# Minibinder design against a RiboL-PSP-HEPN domain-containing protein

The target is a RiboL-PSP-HEPN domain-containing protein from Stenotrophomonas.

Target sequence: MKDIDERLEHADERAREFFARFNQQNEYAIPLLQGHLYAEEQLETIVLSVFDHPDCVIDARLNFWTKTKLAMAVVGGDPQLWKAVEKLNSARNELAHGRDAAHLERKIDSLVAAMPLRRVEQLLNAQTRLDRMKISVALICGSLARMADNCQRA

Starting binder: MEKPFKIIFLIAYIAGFQNVNLAKKLYYELSSVVKELRKSPDPVDQEFVKIGEDFLAEIYEKIFG

Computed backbone of the complex, before any changes:
């Protein structure tokens, strides 16, 4: 009787553990994932623009990091931008690992600190972490979109 | 994308631009987004408006001077 009750209490505890993680919502998740996806699309456009057979490059299924390095090789430009792109990838990877909030927040703060545009520095100082992250993602994605558009005009 | 962050995206897209004719089109698009956001009562949105207005003023002479 008590042994059965102890097993039922433990199973309930294990279920609560699972559903706490399963139902967890993260305010950073959607903007970070969507920004990362958009950035990767622009990186891919840049990379594909220099190959005669871009379908082969698509089939290679290059990861984000490799696309970043290749895109940097294609267009060059401000190293600070490319560091910010790498920090965006690092923050998205941390989100995917599902570790505690402090690890993700440190990655987001690192992304914000890598920002390549000084005109927004005072704006960033007055914002929440979530809004600072959204500003950072918008800056990166706007810069990459312009580079991708420039590559497609050739 | 929400209007405040669209301002930031467009600034990043335009920044470092050298083609004056294309910059005129993008200037009017950014100006329109800033004008619409100026209607917001949210003081946080007005901080984004200030950034957009400062940028538009900065590039105005480059484009139209």
């Amino acid at each position: 009787m008590k042994d059965i009750d102890e097993r039922l209490e433990h199973a309930d505890e294990r279920a609560r553990e699972f559903f706490a993680r399963f139902n967890q919502q993260n305010e950073y998740a959607i903007p970070l994932l969507q920004g990362h996806l958009y950035a990767e699309e622009q990186l891919e456009t840049i990379v594909l623009s220099v190959f005669d057979h871009p379908d082969c490059v698509i089939d290679a299924r290059l990861n984000f990091w490799t696309k970043t390095k290749l895109a940097m090789a294609v267009v060059g430009g401000d190293p600070q931008l490319w560091k910010a792109v790498e920090k965006l990838n690092s923050a998205r990877n941390e989100l995917a690992h599902g570790r505690d909030a402090a690890h993700l927040e440190r990655k987001i703060d690192s992304l914000v600190a890598a920002m390549p545009l000084r005109r927004v520095e005072q704006l960033l100082n007055a914002q929440t972490r979530l809004d600072r992250m959204k500003i950072s993602v918008a800056l990166i994605c706007g810069s990459l979109a312009r580079m991708a558009d420039n590559c497609q005009r050739a | 994308m929400e209007k405040p962050f669209k301002i930031i995206f467009l600034i990043a897209y335009i920044a470092g631009f050298q083609n004056v004719n294309l910059a005129k089109k993008l200037y009017y698009e950014l100006s329109s987004v800033v004008k619409e956001l100026r209607k917001s009562p949210d003081p946080v949105d007005q901080e984004f408006v200030k950034i957009g207005e400062d940028f538009l003023a900065e590039i105005y002479e480059k484009i139209f001077g």

All structures and effects on binding are a model's predictions, not measurements.

## 1. Binder position 5

The first candidate swaps phenylalanine 5 to tryptophan in helix 1, where the phenyl ring lies against the target's Asp131, Lys134 and Ile135. Predicted affinity falls, and the starting design remains the parent. The model cannot place this binder reliably, perhaps because the larger ring does not fit.

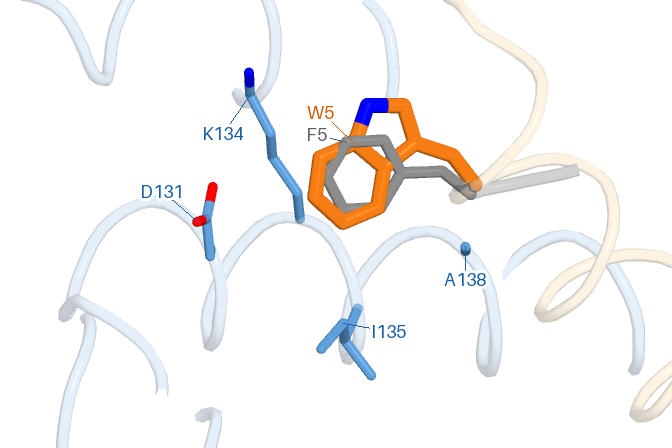
Phenylalanine 5 to tryptophan near Asp131, Lys134 and Ile135, with the old side chain gray, the new one orange and target residues blue. Here and below, any dashes link polar atoms that lie close in one sampled model; the text goes by what most predictions agree on, which may be fewer bonds.

## 2. Binder positions 18 and 44

Two swaps come together: glutamine 18 to arginine, at a loop position without steady target contact, and valine 44 to asparagine, where helix 3 grazes the target's Gln127. Predicted affinity rises, making this the new parent. Arg18 finds no lasting partner, but Asn44 hydrogen-bonds to Gln127, which valine's side chain cannot do. That bond may help, though this candidate cannot separate the two swaps.

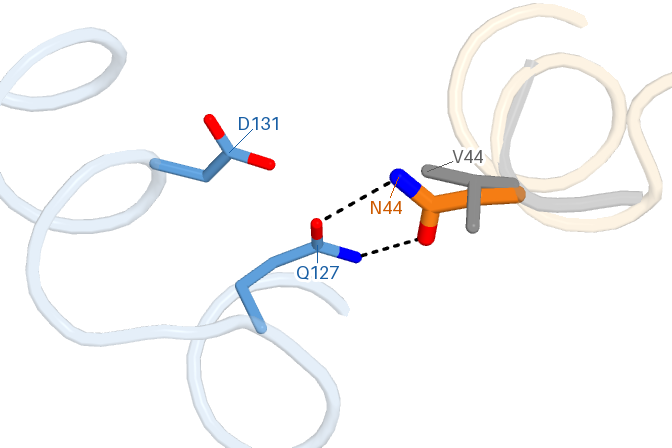
Valine 44 to asparagine beside target Gln127 and Asp131.

## 3. Binder position 59

Swapping isoleucine 59 to threonine alters a helix 3 residue with no consistent target contact. The result is a rise in predicted affinity, and Thr59 joins the parent. It makes no steady contact either, and binder Phe17 stops packing against the target's Arg146. The contacts do not explain the gain.

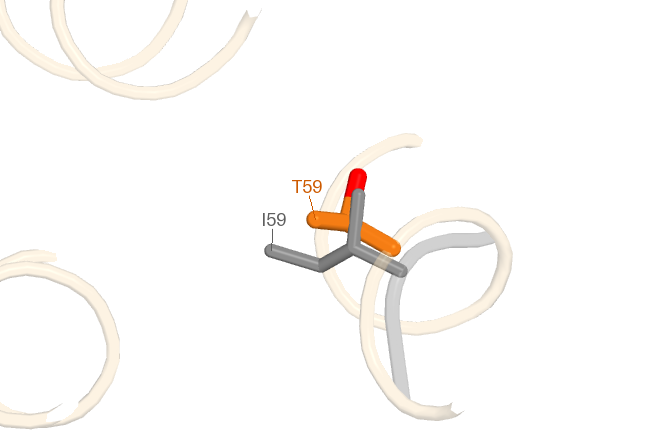
Isoleucine 59 to threonine, with no target residue close enough to draw.

## 4. Binder position 12

In helix 1, alanine 12 to phenylalanine replaces a methyl group nestled against the target's Leu139 and Gly142. Predicted affinity holds about level, so the parent stays. Phe12 touches Val120 and Leu139, and its backbone hydrogen-bonds to Arg146. Binder Phe17 regains contact with Arg146, while Tyr13 loses its backbone bond there. The gains and losses may cancel.

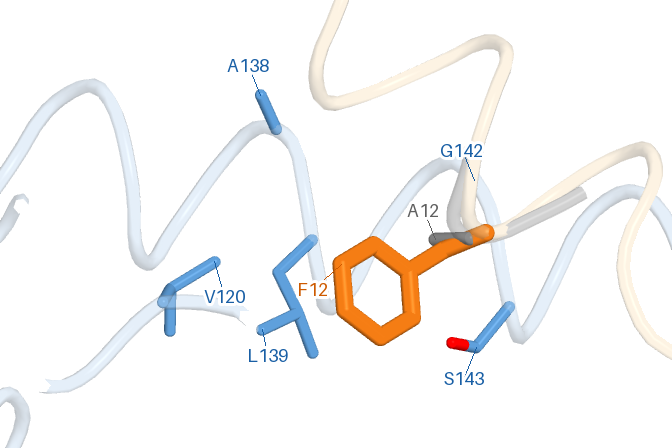
Alanine 12 to phenylalanine among target Val120, Leu139 and Gly142.

## 5. Binder position 58

This candidate changes glutamate 58 to leucine in helix 3, where the acid forms a salt bridge with the target's Arg119. Predicted affinity falls sharply, and the swap is dropped. Leu58 has no stable partner. The lost charge pair is the likely cause, and renewed contact between binder Phe17 and target Arg146 does not compensate.

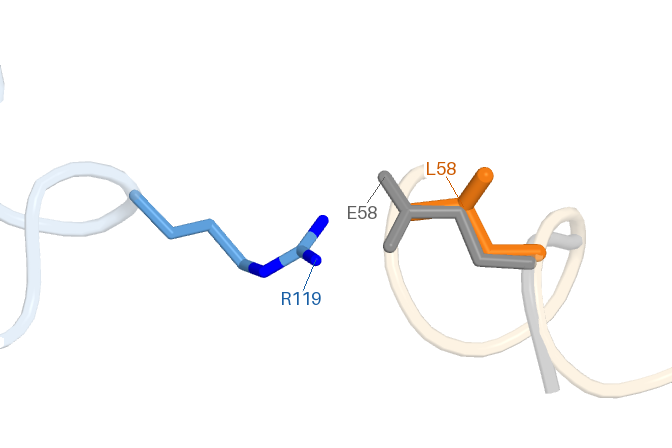
Glutamate 58 to leucine beside target Arg119.

## 6. Binder positions 8 and 48

Here isoleucine 8 to methionine accompanies phenylalanine 48 to asparagine. Ile8, in helix 1, meets the target's Ile135, Ala138 and Leu139; Phe48, in helix 3, covers Leu123, Gln127 and Ile135. A large fall in predicted affinity rules out the pair. No dependable complex emerges. A small polar amide probably suits this greasy patch poorly, but either swap could be responsible.

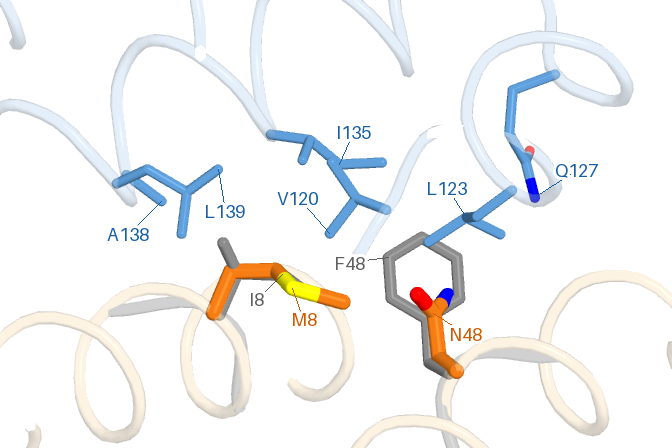
Isoleucine 8 to methionine and phenylalanine 48 to asparagine near target Leu123, Ile135 and Leu139.

## 7. Binder position 12

The swap of alanine 12 to glycine removes the methyl that touches the target's Leu139 and Gly142. Predicted affinity falls steeply, so alanine stays. Gly12 makes only a backbone hydrogen bond to Ser143, and binder Phe48 loses contact with Gln127. Glycine probably leaves a gap and may loosen the helix.

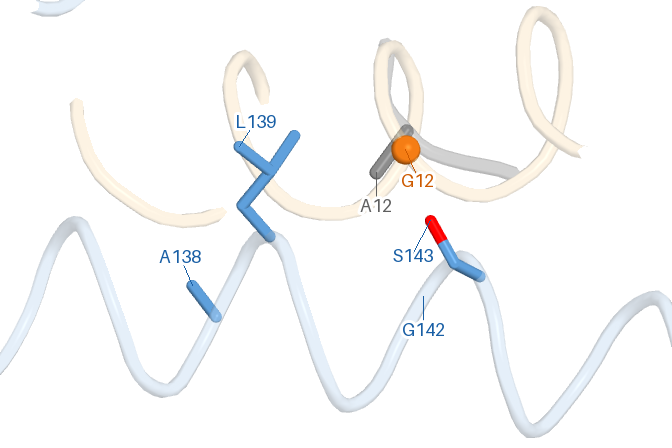
Alanine 12 to glycine near target Leu139, Gly142 and Ser143.

## 8. Binder positions 51 and 55

Helix 3 takes two swaps, isoleucine 51 to aspartate and phenylalanine 55 to methionine. Both original residues lean on the target's Arg119, and Ile51 also touches Leu123. Predicted affinity falls a long way, and neither is kept. The binder's placement becomes uncertain. Lost hydrophobic cover could explain this, though the two effects are entangled.

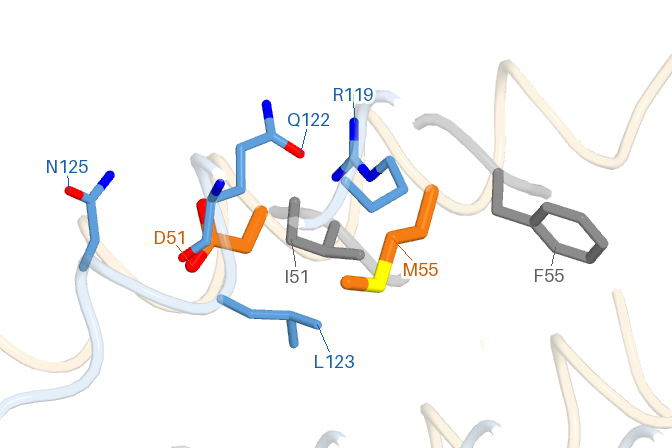
Isoleucine 51 to aspartate and phenylalanine 55 to methionine near target Arg119 and Leu123.

## 9. Binder position 44

Changing asparagine 44 to valine restores the starting residue in place of the amide bonded to the target's Gln127. Predicted affinity falls, and the parent keeps asparagine. Val44 only brushes Gln127, and binder Phe48 loses its contact there too. This reversal isolates position 44 and suggests that the hydrogen bond contributes.

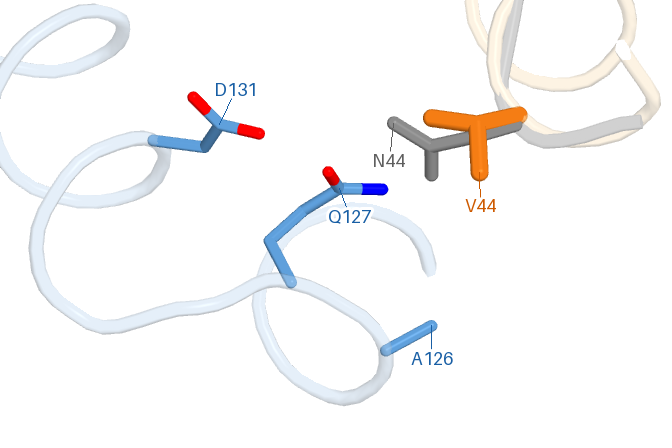
Asparagine 44 to valine beside target Gln127.

## 10. Binder position 55

Now phenylalanine 55 to methionine is tested alone, replacing the ring that rests on the target's Arg119. The fall in predicted affinity is large, and the parent stands. The model finds no trustworthy arrangement, so this swap is damaging even without Asp51. A flat ring may support arginine in a way that flexible methionine cannot.

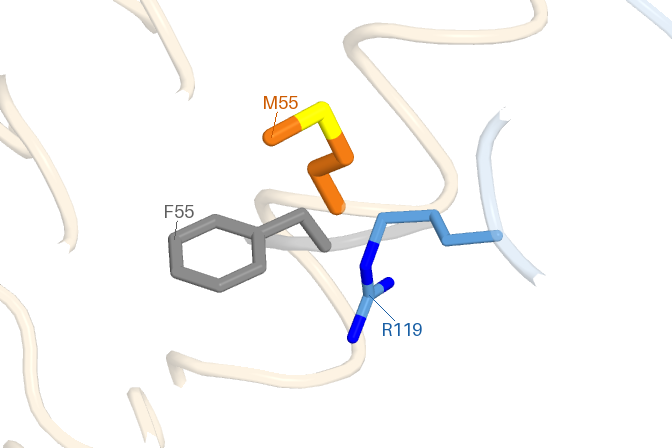
Phenylalanine 55 to methionine, laid onto the parent's pose beside target Arg119.

## 11. Binder positions 17 and 48

This candidate combines phenylalanine 17 to methionine with phenylalanine 48 to alanine. Loop residue Phe17 skims the target's Arg146, while Phe48 contacts Leu123, Gln127 and Ile135. Predicted affinity falls heavily, and both are discarded. Met17 still skims Arg146, but Ala48 holds none of the ring's contacts. That points to position 48 without proving it.

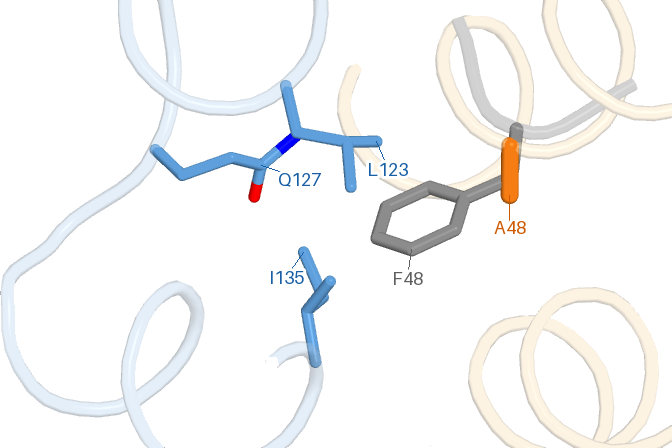
Phenylalanine 48 to alanine facing target Leu123, Gln127 and Ile135.

## 12. Binder position 9

In helix 1, phenylalanine 9 to isoleucine replaces a ring set against the target's Tyr38, Cys141 and Gly142. The parent is retained, as predicted affinity falls sharply. The modelled binding mode is unreliable. Shorter, branched isoleucine probably cannot both reach Tyr38 and lie flat over Gly142.

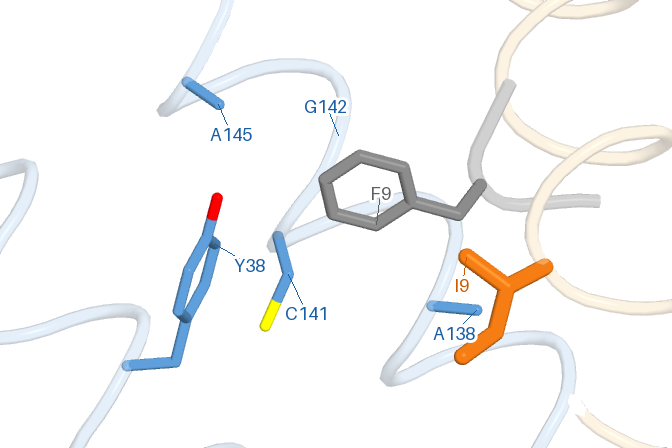
Phenylalanine 9 to isoleucine near target Tyr38, Cys141 and Gly142.

## 13. Binder position 18

The loop swap arginine 18 to tyrosine affects a residue that, in the current parent, lies against the target's Asn150. Predicted affinity falls far, so arginine remains. The binder has no convincing placement. This loop may accommodate flexible polar chains, such as glutamine and arginine, more easily than a rigid ring.

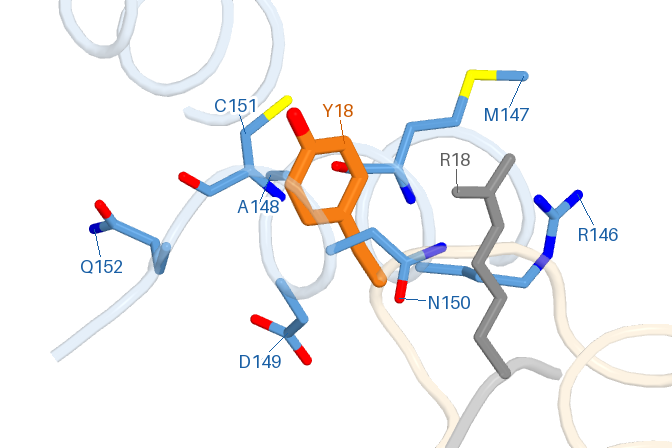
Arginine 18 to tyrosine, laid onto the parent's pose near target Asp149 and Asn150.

## 14. Binder position 12

With alanine 12 to leucine, a branched chain replaces the methyl facing the target's Leu139 and Gly142. A steep fall in predicted affinity leaves the parent unchanged. The model cannot settle on a complex. Size alone is no explanation, since phenylalanine is tolerated; perhaps a flat ring can slip toward Val120 where leucine crowds the site.

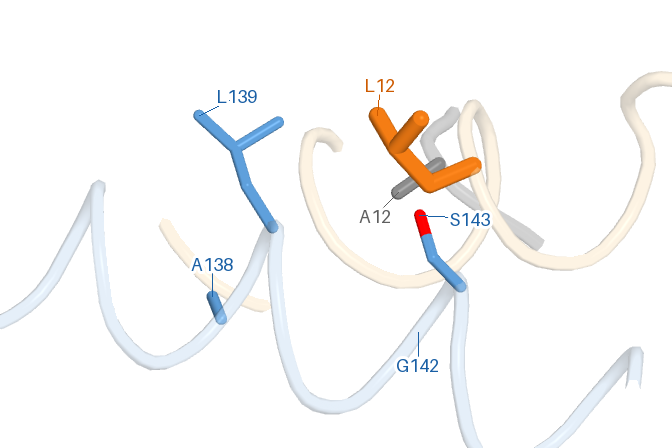
Alanine 12 to leucine near target Leu139 and Gly142.

## 15. Binder position 13

Next comes tyrosine 13 to isoleucine in helix 1. Tyr13 lies along the target's Gly142, Ala145, Arg146 and Asp149, hydrogen-bonding to Asp149 and making a backbone bond with Arg146. Predicted affinity falls greatly, and the swap is rejected. No credible docking results. Isoleucine lacks both reach and a polar tip, probably leaving Asp149 without its partner.

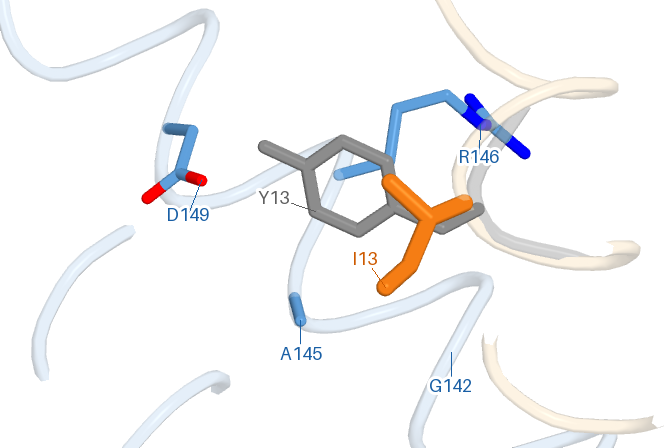
Tyrosine 13 to isoleucine, laid onto the parent's pose near target Arg146 and Asp149.

## 16. Binder position 48

Swapping phenylalanine 48 to tryptophan enlarges the ring that covers the target's Leu123, Gln127 and Ile135. Predicted affinity takes a large fall, and phenylalanine stays. The interface is no longer well defined. Since candidates with smaller residues here also fare badly, the site may closely match a phenyl ring.

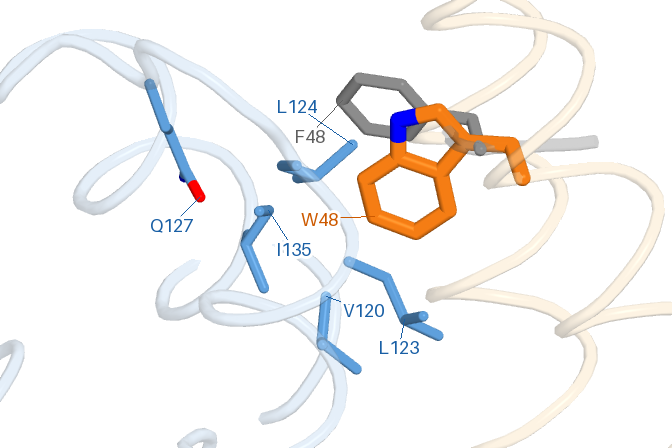
Phenylalanine 48 to tryptophan among target Leu123, Gln127 and Ile135.

## 17. Binder position 54

The swap of aspartate 54 to proline affects a helix 3 residue without a regular target partner. Predicted affinity falls sharply, and the parent carries on. The complex cannot be modelled with confidence. Proline lacks a backbone amide hydrogen and probably distorts the helix that presents Ile51, Phe55 and Glu58.

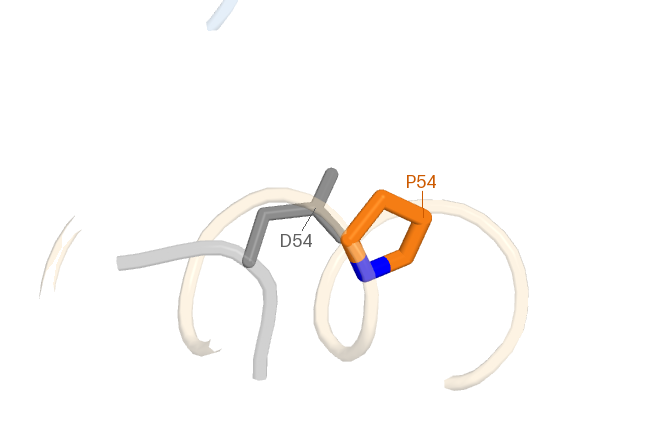
Aspartate 54 to proline, with no target residue close enough to draw.

## 18. Binder position 13

This candidate swaps tyrosine 13 to arginine, replacing the ring that spans the target's Gly142, Ala145 and Arg146 and hydrogen-bonds to Asp149. Predicted affinity rises strongly, and it becomes the parent. Arg13 keeps the packing against the first three and forms a salt bridge with Asp149. Binder Phe9 gains contact with Ala145, while Ala12 and Gly16 add backbone bonds to Arg146 and Asn150, respectively. Arginine probably supplies the reach isoleucine lacks, plus a complementary charge.

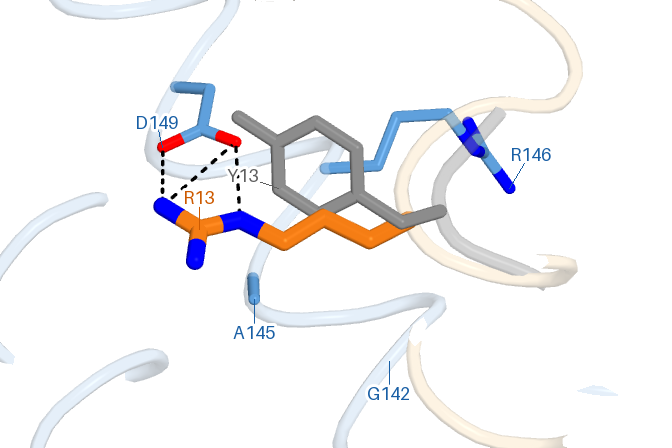
Tyrosine 13 to arginine along target Gly142, Ala145, Arg146 and Asp149.

## What the target wants

Candidate 18 is the best design overall, carrying Arg13, Arg18, Asn44 and Thr59. Its predicted affinity is far above the starting binder's, and its interface is modelled confidently.

Final binder: MEKPFKIIFLIARIAGFRNVNLAKKLYYELSSVVKELRKSPDPNDQEFVKIGEDFLAETYEKIFG

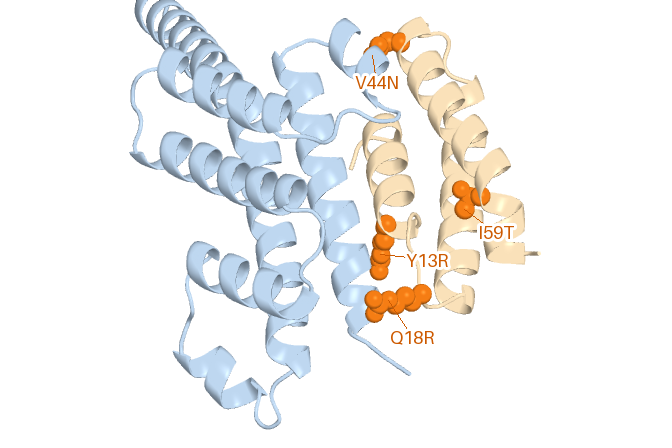
The final complex, with the target pale blue, the binder pale orange and side chains that differ from the start as orange spheres.

The predictions favor a closely fitted hydrophobic center. On helix 1, Phe5 and Ile8 cover the target's Ile135, Ala138 and Leu139, Phe9 meets Tyr38 and Gly142, and position 12 takes alanine or phenylalanine. On helix 3, Phe48 and Ile51 cover the target's Leu123, and Phe55 rests on Arg119.

Around that center, they favor matched polar partners: binder Arg13 for target Asp149, Glu58 for Arg119 and Asn44 for Gln127. In the final model, binder Glu2 also pairs with Lys134, and Arg18 touches Asn150. Thr59 is favored for reasons that remain unclear.

The predictions argue against tryptophan at 5 or 48, aliphatic replacements for the rings at 9 or 55, glycine or leucine at 12, tyrosine at 18, nonpolar residues at 13, 44 or 58, and proline at 54 within helix 3.